The starting design, an 85-residue minibinder, had no placement on its target that could be predicted with confidence. That target was a putative zinc ribbon domain-containing protein from the Parcubacteria group. Every structure and binding outcome described here was computed, and none was measured.

Target sequence: MEQKPRCQSCGIPVGEFIQKDGSKAANFGTNMDGSTNSEYCSTCFQKGTYTDPDETLETMMEKTEMNMIENLHFPTARAHDLVEEITPKLKRWKRL

Starting design: MKKKAKIFYKIYLELIYNGYDLDFPEIDFDRFVDIMENLGIDPEELYEFLDEAFDEDDFDEDIDITEEEMEEAIKIMKEAIKKEQ

Computed backbone of the complex, before any changes:
Amino acid sequence: MEQKPRCQSCGIPVGEFIQKDGSKAANFGTNMDGSTNSEYCSTCFQKGTYTDPDETLETMMEKTEMNMIENLHFPTARAHDLVEEITPKLKRWKRL
Amino acid sequence: MKKKAKIFYKIYLELIYNGYDLDFPEIDFDRFVDIMENLGIDPEELYEFLDEAFDEDDFDEDIDITEEEMEEAIKIMKEAIKKEQ
């Protein structure tokens, strides 16, 4: 079982997927020249820059955990553990 | 049935957020419920199971799923998804 790379800002899987209507989609971010950036999702990174440059590690972790619980139906403890394990290690939040 | 529902729900969670490429379409929760119904899992029983899982913070500790059970469940979900398309 292979694992898709995670968005280096929010931690969601990044790649191609088949939507429920059967159409293909992808959630890759975009570089300055419009080309695909496979390290980030399209919500977090467009045209070579972060879509919300004022986001902090703390606010990203809070948003991600809430989304997992409310929209993705994760058990609370599972969501909390994953966010704490993953988000601080992502490129965007890893200082230095 | 209850064990199978737990296995399928764990696959749903791992697919959505851990990013495992299971070689089938991404599904949202509504689609997951439809698939479970087609596999014979009553939607009301599924929702009762999910309420129990949210009340048990150690959900992962309660599921002892073998690699064989996981692989079989993945195959079953792939077939169910193909059937609905």

Each step altered the best design so far, the incumbent, and was judged against it. Residues belong to the binder unless identified as the target's.

Step 1 made E26M, at a loop glutamate with no reliably assigned contacts. Predicted binding surpassed that of the starting design, and the variant became the incumbent. M26 lay against target K4, P13, G15 and F17, its backbone hydrogen-bonded to that of target I18. A flexible, nonpolar side chain probably suited this largely hydrophobic patch better than a carboxylate.

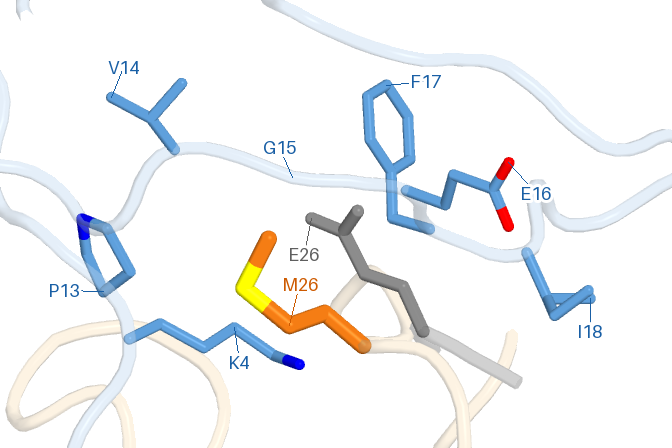
E26M near target K4, P13, F17 and I18, with the old side chain gray, the new one orange and target residues blue. The close-ups each come from a single predicted structure, whose polar contacts are dashed; the text counts only contacts that most of the models share.

Step 2 made N18S in helix 1, where the asparagine grazed target Q3, R6, P13, R78 and L82. The substitution was predicted to disfavor binding and was dropped. The binder no longer had a reliable pose, a loss that such light contacts did not readily explain.

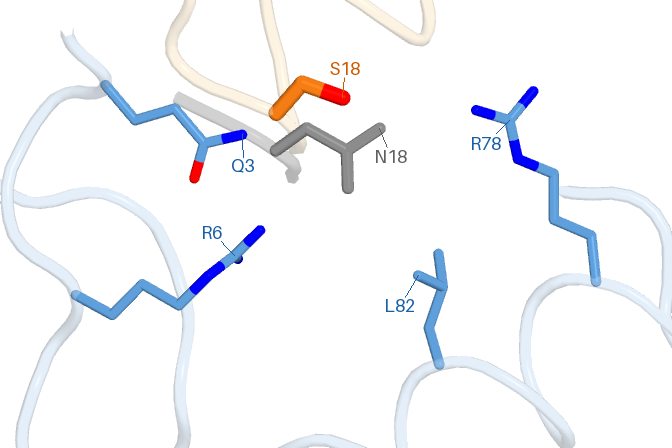
N18S beside target Q3, R6, R78 and L82.

Step 3, I16V+P25Y, changed a helix 1 residue resting on target L72 and a loop residue resting on target I18. So altered, the binder was expected to bind less readily, and the incumbent stayed. Its placement became uncertain. The shorter valine may have fallen short of target L72, though neither substitution was tested alone.

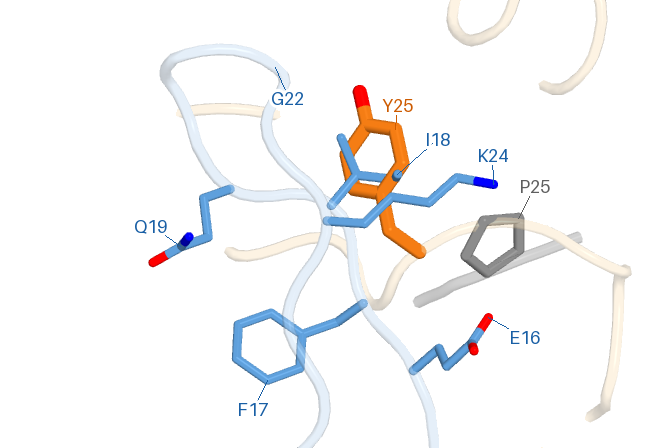
P25Y overlaid on the earlier pose, near target F17, I18 and Q19.

Step 4, N18D+F29I, altered the lightly engaged N18 and a helix 2 ring that leaned on target H73. Set against the incumbent, the variant showed inferior computed binding and was discarded. No dependable pose emerged. Isoleucine may have been a poor replacement for a flat ring, but position 18 had already proved sensitive on its own.

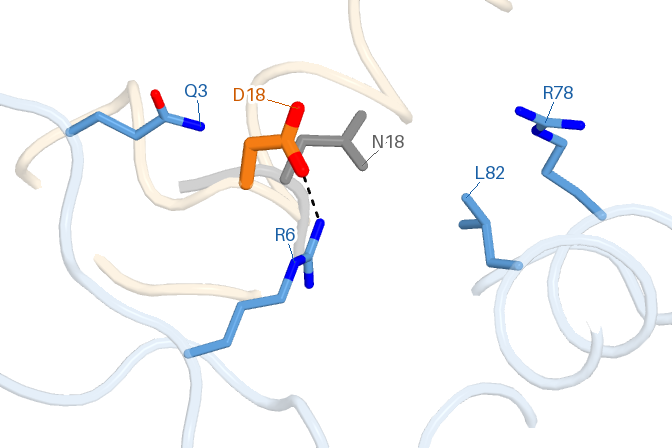
N18D among target Q3, R6, R78 and L82.

Step 5, F29V+A53E, replaced the same ring on target H73, along with a helix 3 alanine that brushed target P75. According to the structural model, the pair decreased binding, so it was not kept. The binder could not be placed with confidence, perhaps because valine was too small or the new charge was unwelcome beside a proline.

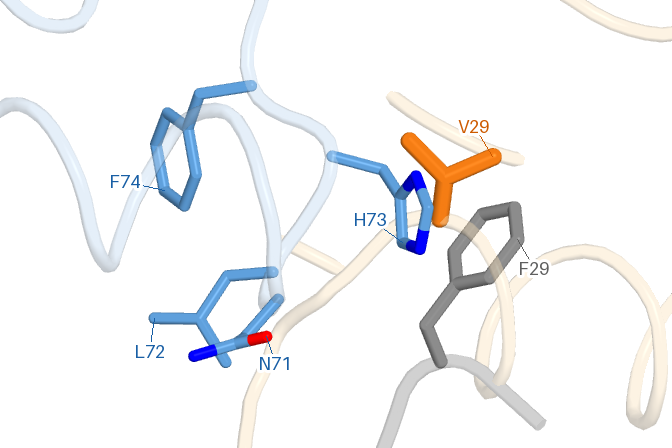
F29V overlaid on the earlier pose, near target L72, H73 and F74.

Step 6 combined G19N+E48K+F54R. In the loop, G19 shared a backbone hydrogen bond with target K4; in helix 3, E48 had no lasting contact and F54 covered target H73, F74 and P75. The prediction was that this binder might well bind more avidly, and it became the incumbent. R54 lay against target I69 and hydrogen-bonded through its backbone to target T76, while N19 and K48 touched nothing consistently. The contacts pointed toward position 54, but the gain could be credited only to the trio.

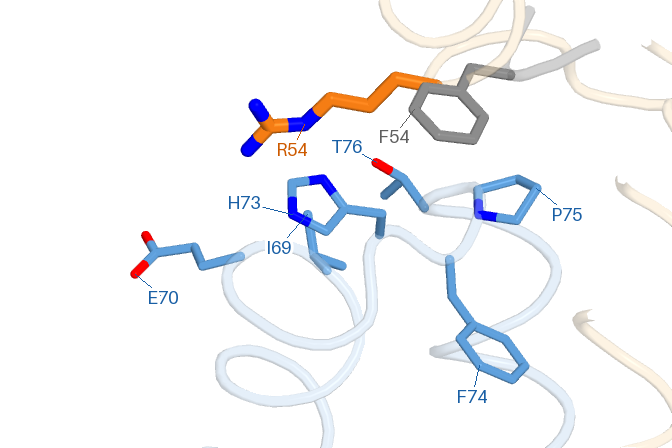
F54R beside target I69, H73, P75 and T76.

Step 7, M26Y+F29K+R31D, changed the methionine on the patch around target P13 and F17, the ring on target H73, and a helix 2 arginine lying along target I18, Q19 and K20. Modelled binding trailed far behind that of the incumbent, which stayed. There was no trustworthy pose to inspect, but added bulk at 26, a new charge at 29 and a reversed charge at 31 could each have disturbed packing.

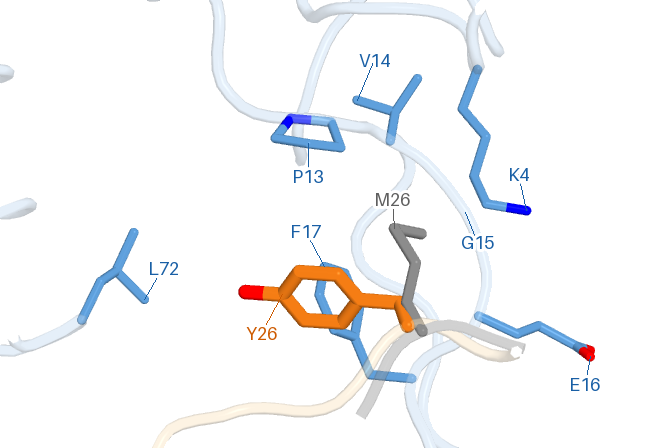
M26Y overlaid on the earlier pose, near target K4, P13 and F17.

Step 8 made Y12W+P25A+F29I. Y12 in helix 1 hydrogen-bonded to the backbone of target L72, while P25 and F29 sat on target I18 and H73, respectively. The combination was predicted to disfavor binding strongly and was rejected. The pose was again unresolved. Tryptophan lacks tyrosine's hydroxyl, which may have mattered, and every variant without F29 had fared poorly, though always with other substitutions present.

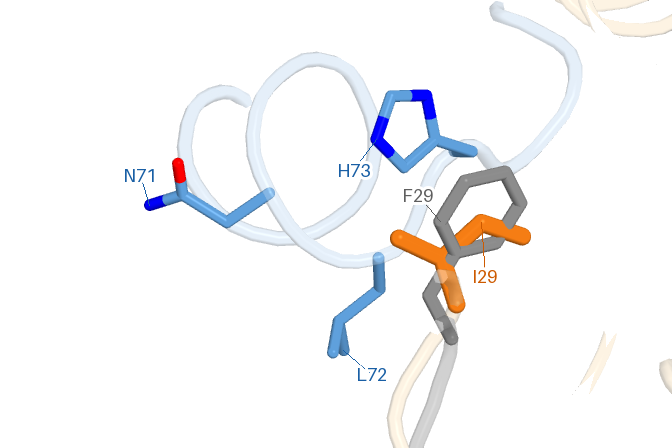
F29I overlaid on the earlier pose, near target N71, L72 and H73.

Step 9, F24G+P25Y, replaced loop neighbors, one skimming target K4 and the other resting on target I18. The binder was now expected to bind far more readily and took over as incumbent. Its pose shifted: G24 formed a backbone hydrogen bond with target I18, and Y25 settled against that residue. Y12 gained packing on target L72, and the backbones of N18 and N19 bonded to target Q3 and K4, respectively. Y17 lost its packing on target R6 and M68, as did M26 on target K4. Since P25Y had also appeared in the losing step 3, context seemed important; glycine's flexibility may have let the loop refit.

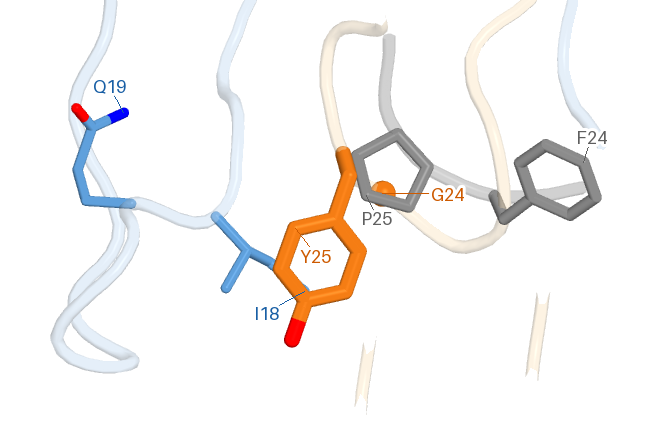
F24G+P25Y near target I18 and Q19, with the old binder overlaid on the new pose.

Step 10 made N19H+D60T. By now N19 hydrogen-bonded to target R6 and the backbones of target K4 and P5, and nestled against target R6 and P13; loop residue D60 just reached target R78. Compared with the incumbent, the variant had inferior predicted binding and was dropped. H19 kept much of the network and added packing, but traded the bond to target P5 for one to target G11. T60 remained peripheral, R31 gained contact with target K20, and F59 left target P75. These exchanges offered no clear explanation.

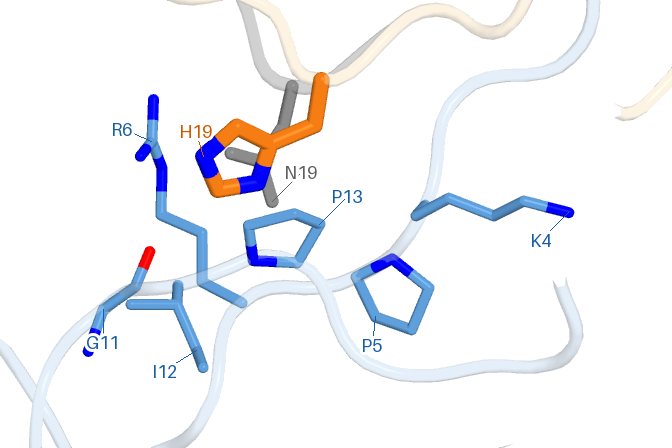
N19H among target K4, P5, R6, G11 and P13.

Step 11 made Y9F+Y25F+R54K. Y9 in helix 1 bonded to the backbone of target H73 and leaned on target P75, Y25 touched target I18, and R54 engaged target I69 and T76. In the model these substitutions decreased binding, and the incumbent held. F25 preserved its packing, but F9 made only glancing contact, K54 kept just a backbone bond with target T76, and F59 left target P75. Losing the Y9 hydroxyl or arginine's reach was the likely cost.

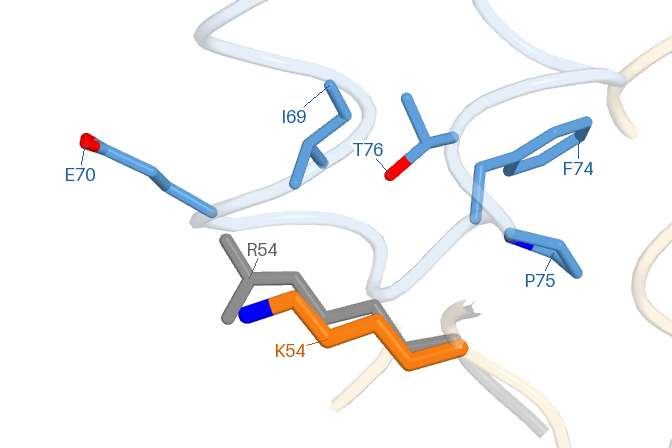
R54K near target I69, P75 and T76.

Step 12, Y17F+N19F, changed the asparagine bonded to target K4, P5 and R6, and a helix 1 tyrosine that touched target L82 and bonded through its backbone to target R6. The prediction suggested far less avid binding, and the pair was discarded. F17 packed more widely, reaching target R6, M68, F74 and I86, but F19 moved to target M1, E2 and Q3. Y20 lost its packing and D21 its hydrogen bonds with target E2. Extra nonpolar contact apparently could not make up for the polar network.

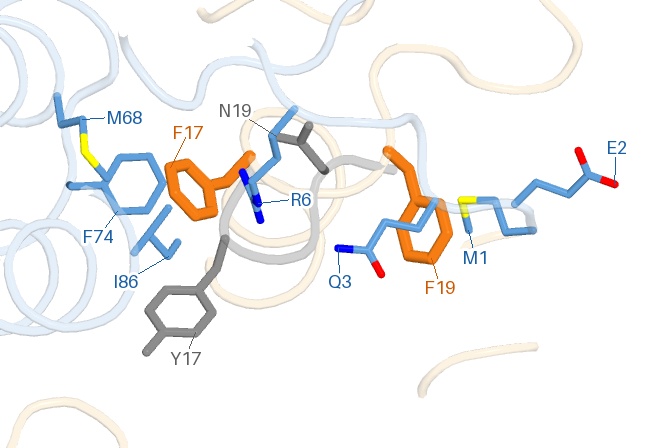
Y17F+N19F with target M1, E2, Q3, R6, M68 and F74.

Step 13, N19G+R54K, removed the side chain bonded to target R6 and shortened the one lying on target I69. Computed binding fell short of the incumbent's, so neither change was kept. G19 and K54 retained only backbone bonds, to target K4 and T76 respectively, and F59 left target P75. One or both of the replaced side chains probably contributed beyond their backbones.

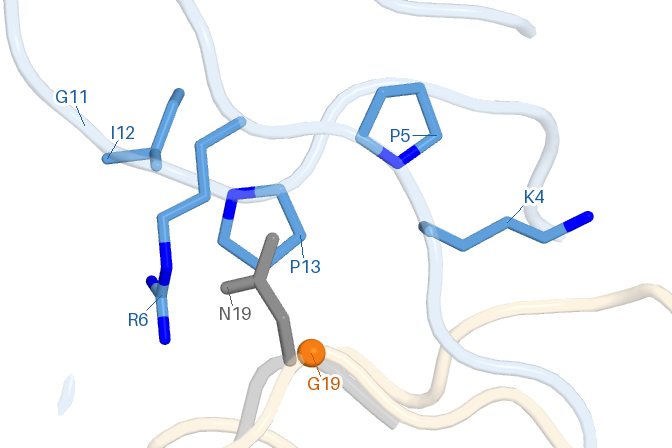
N19G beside target K4, P5, R6 and P13.

Step 14 made L13E+E14V+G24A. In helix 1, L13 sat on target F74 and P75 and E14 had no stable contact; G24 bonded to the backbone of target I18. The set was predicted to disfavor binding heavily and was rejected. A24 kept its bond and V14 stayed unengaged. E13 formed a salt bridge with target R78, but both it and F59 lost target P75, and R54 lost its bonds to target T76. Placing a carboxylate against a nonpolar surface plausibly cost more than the salt bridge returned.

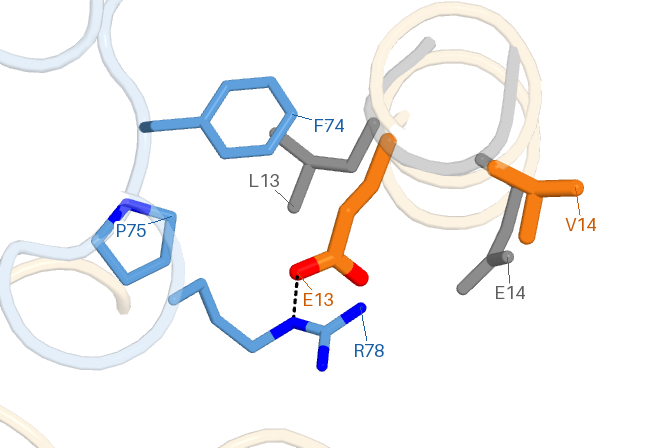
L13E+E14V near target F74, P75 and R78.

Step 15, N19I+R54K+D60I, altered the network around target K4 and R6, the contacts with target I69 and T76, and a faint touch on target R78. This binder was expected to bind far less readily and was set aside. It had no reliable placement, possibly because isoleucine could not supply asparagine's side-chain hydrogen bonds, although the other substitutions may have contributed.

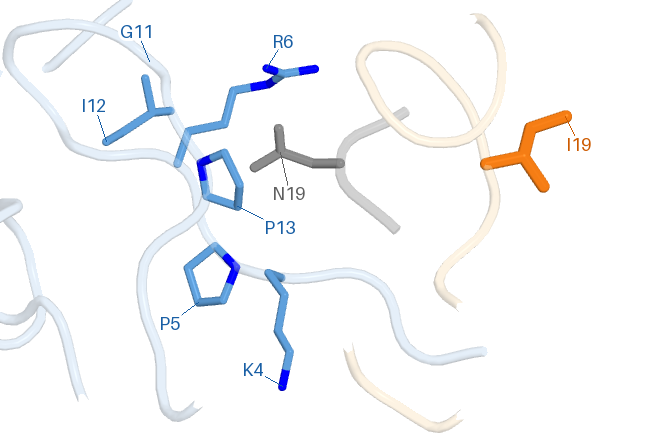
N19I overlaid on the earlier pose, near target K4, R6 and P13.

Step 16, Y17A+D57P, changed the tyrosine contacting target R6 and L82 and a loop aspartate that grazed target A77. Against the incumbent, modelled binding was superior, and the variant replaced it. A17 kept both the backbone bond and the packing, suggesting that the ring was dispensable. P57 rested on target A77 and bonded through its backbone to target R78, perhaps helped by proline's rigidity. F59 left target P75 here too, so that loss alone was a weak explanation for earlier setbacks.

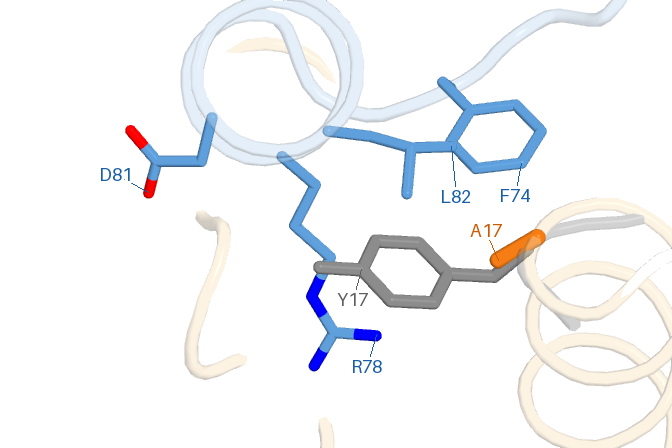
Y17A near target F74, R78 and L82.

Step 17, D23E, lengthened a loop residue that brushed target I18. According to the model, binding was essentially unaffected, and the incumbent remained. E23 only skimmed target M1 and I18, as might suit a peripheral position keeping its charge. New contacts from L15, I16 and N19, to target M1, L72 and P5 respectively, brought no evident benefit.

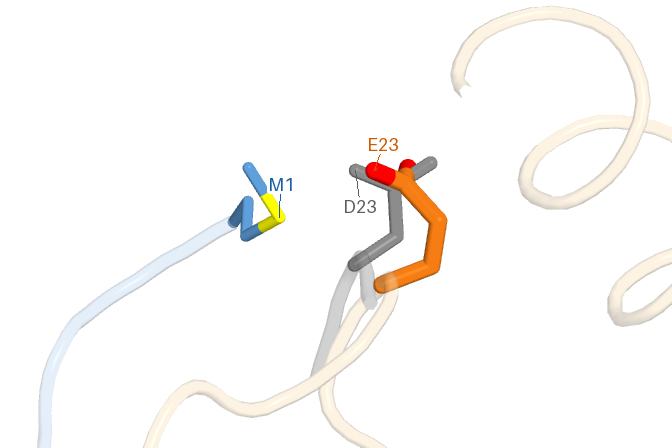
D23E beside target M1.

Step 18 made N19G+Y47F+R54Q. N19 engaged target K4, R6 and P13, Y47 in helix 3 grazed target H73, and R54 bonded through its backbone to target T76. The prediction was that this binder might well bind less avidly, and it was not retained. F47 still grazed its partner and Q54 contacted target P75 and T76, but G19 kept only its backbone bond and M26 lost target P13. As in step 13, the missing asparagine was a plausible cause that could not be separated from the change at 54.

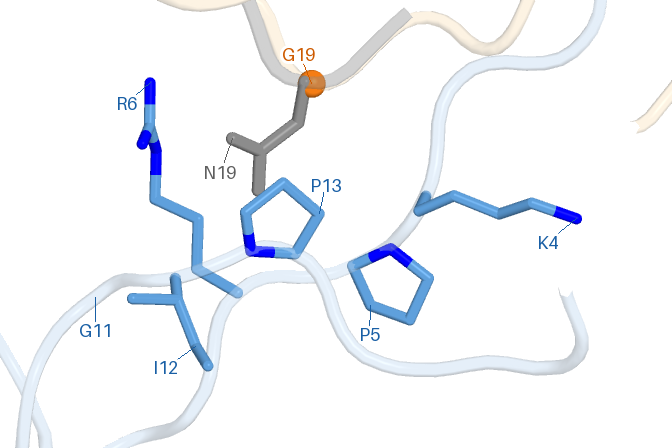
N19G near target K4, R6, I12 and P13.

The best design overall came from step 16 and carried Y17A+G19N+F24G+P25Y+E26M+E48K+F54R+D57P. Its predicted binding was far better than the starting design's, and its interface was modelled with confidence.

Final design: MKKKAKIFYKIYLELIANNYDLDGYMIDFDRFVDIMENLGIDPEELYKFLDEARDEPDFDEDIDITEEEMEEAIKIMKEAIKKEQ

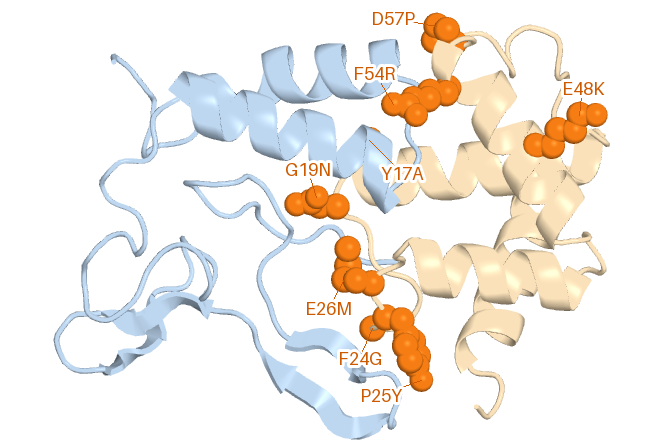
The final complex, with the target pale blue, the binder pale orange and side chains that differ from the start as orange spheres.

The predictions favored a binder that covered target L72 to P75 with nonpolar side chains (L13, I16, L50 and an aromatic F29), while tyrosines at 9 and 12 hydrogen-bonded to the target backbone. Along the target's N-terminal stretch, they favored backbone pairing from 19, 21 and 24, with asparagine at 18 and 19, glycine and tyrosine together at 24 and 25, and methionine at 26 on target P13 and F17. Alanine sufficed at 17. R54 and P57 held target T76 to R78, and D21, D34 and D60 formed salt bridges with target K4, K20 and R78, respectively.

The predictions went against serine at 18 and glutamate at 26. On evidence from combined substitutions only, they also went against replacing N19, F29 or R54, removing the hydroxyls at 9 and 12, and putting a charge at 13. Above all, they discouraged adding packing at the expense of established hydrogen bonds.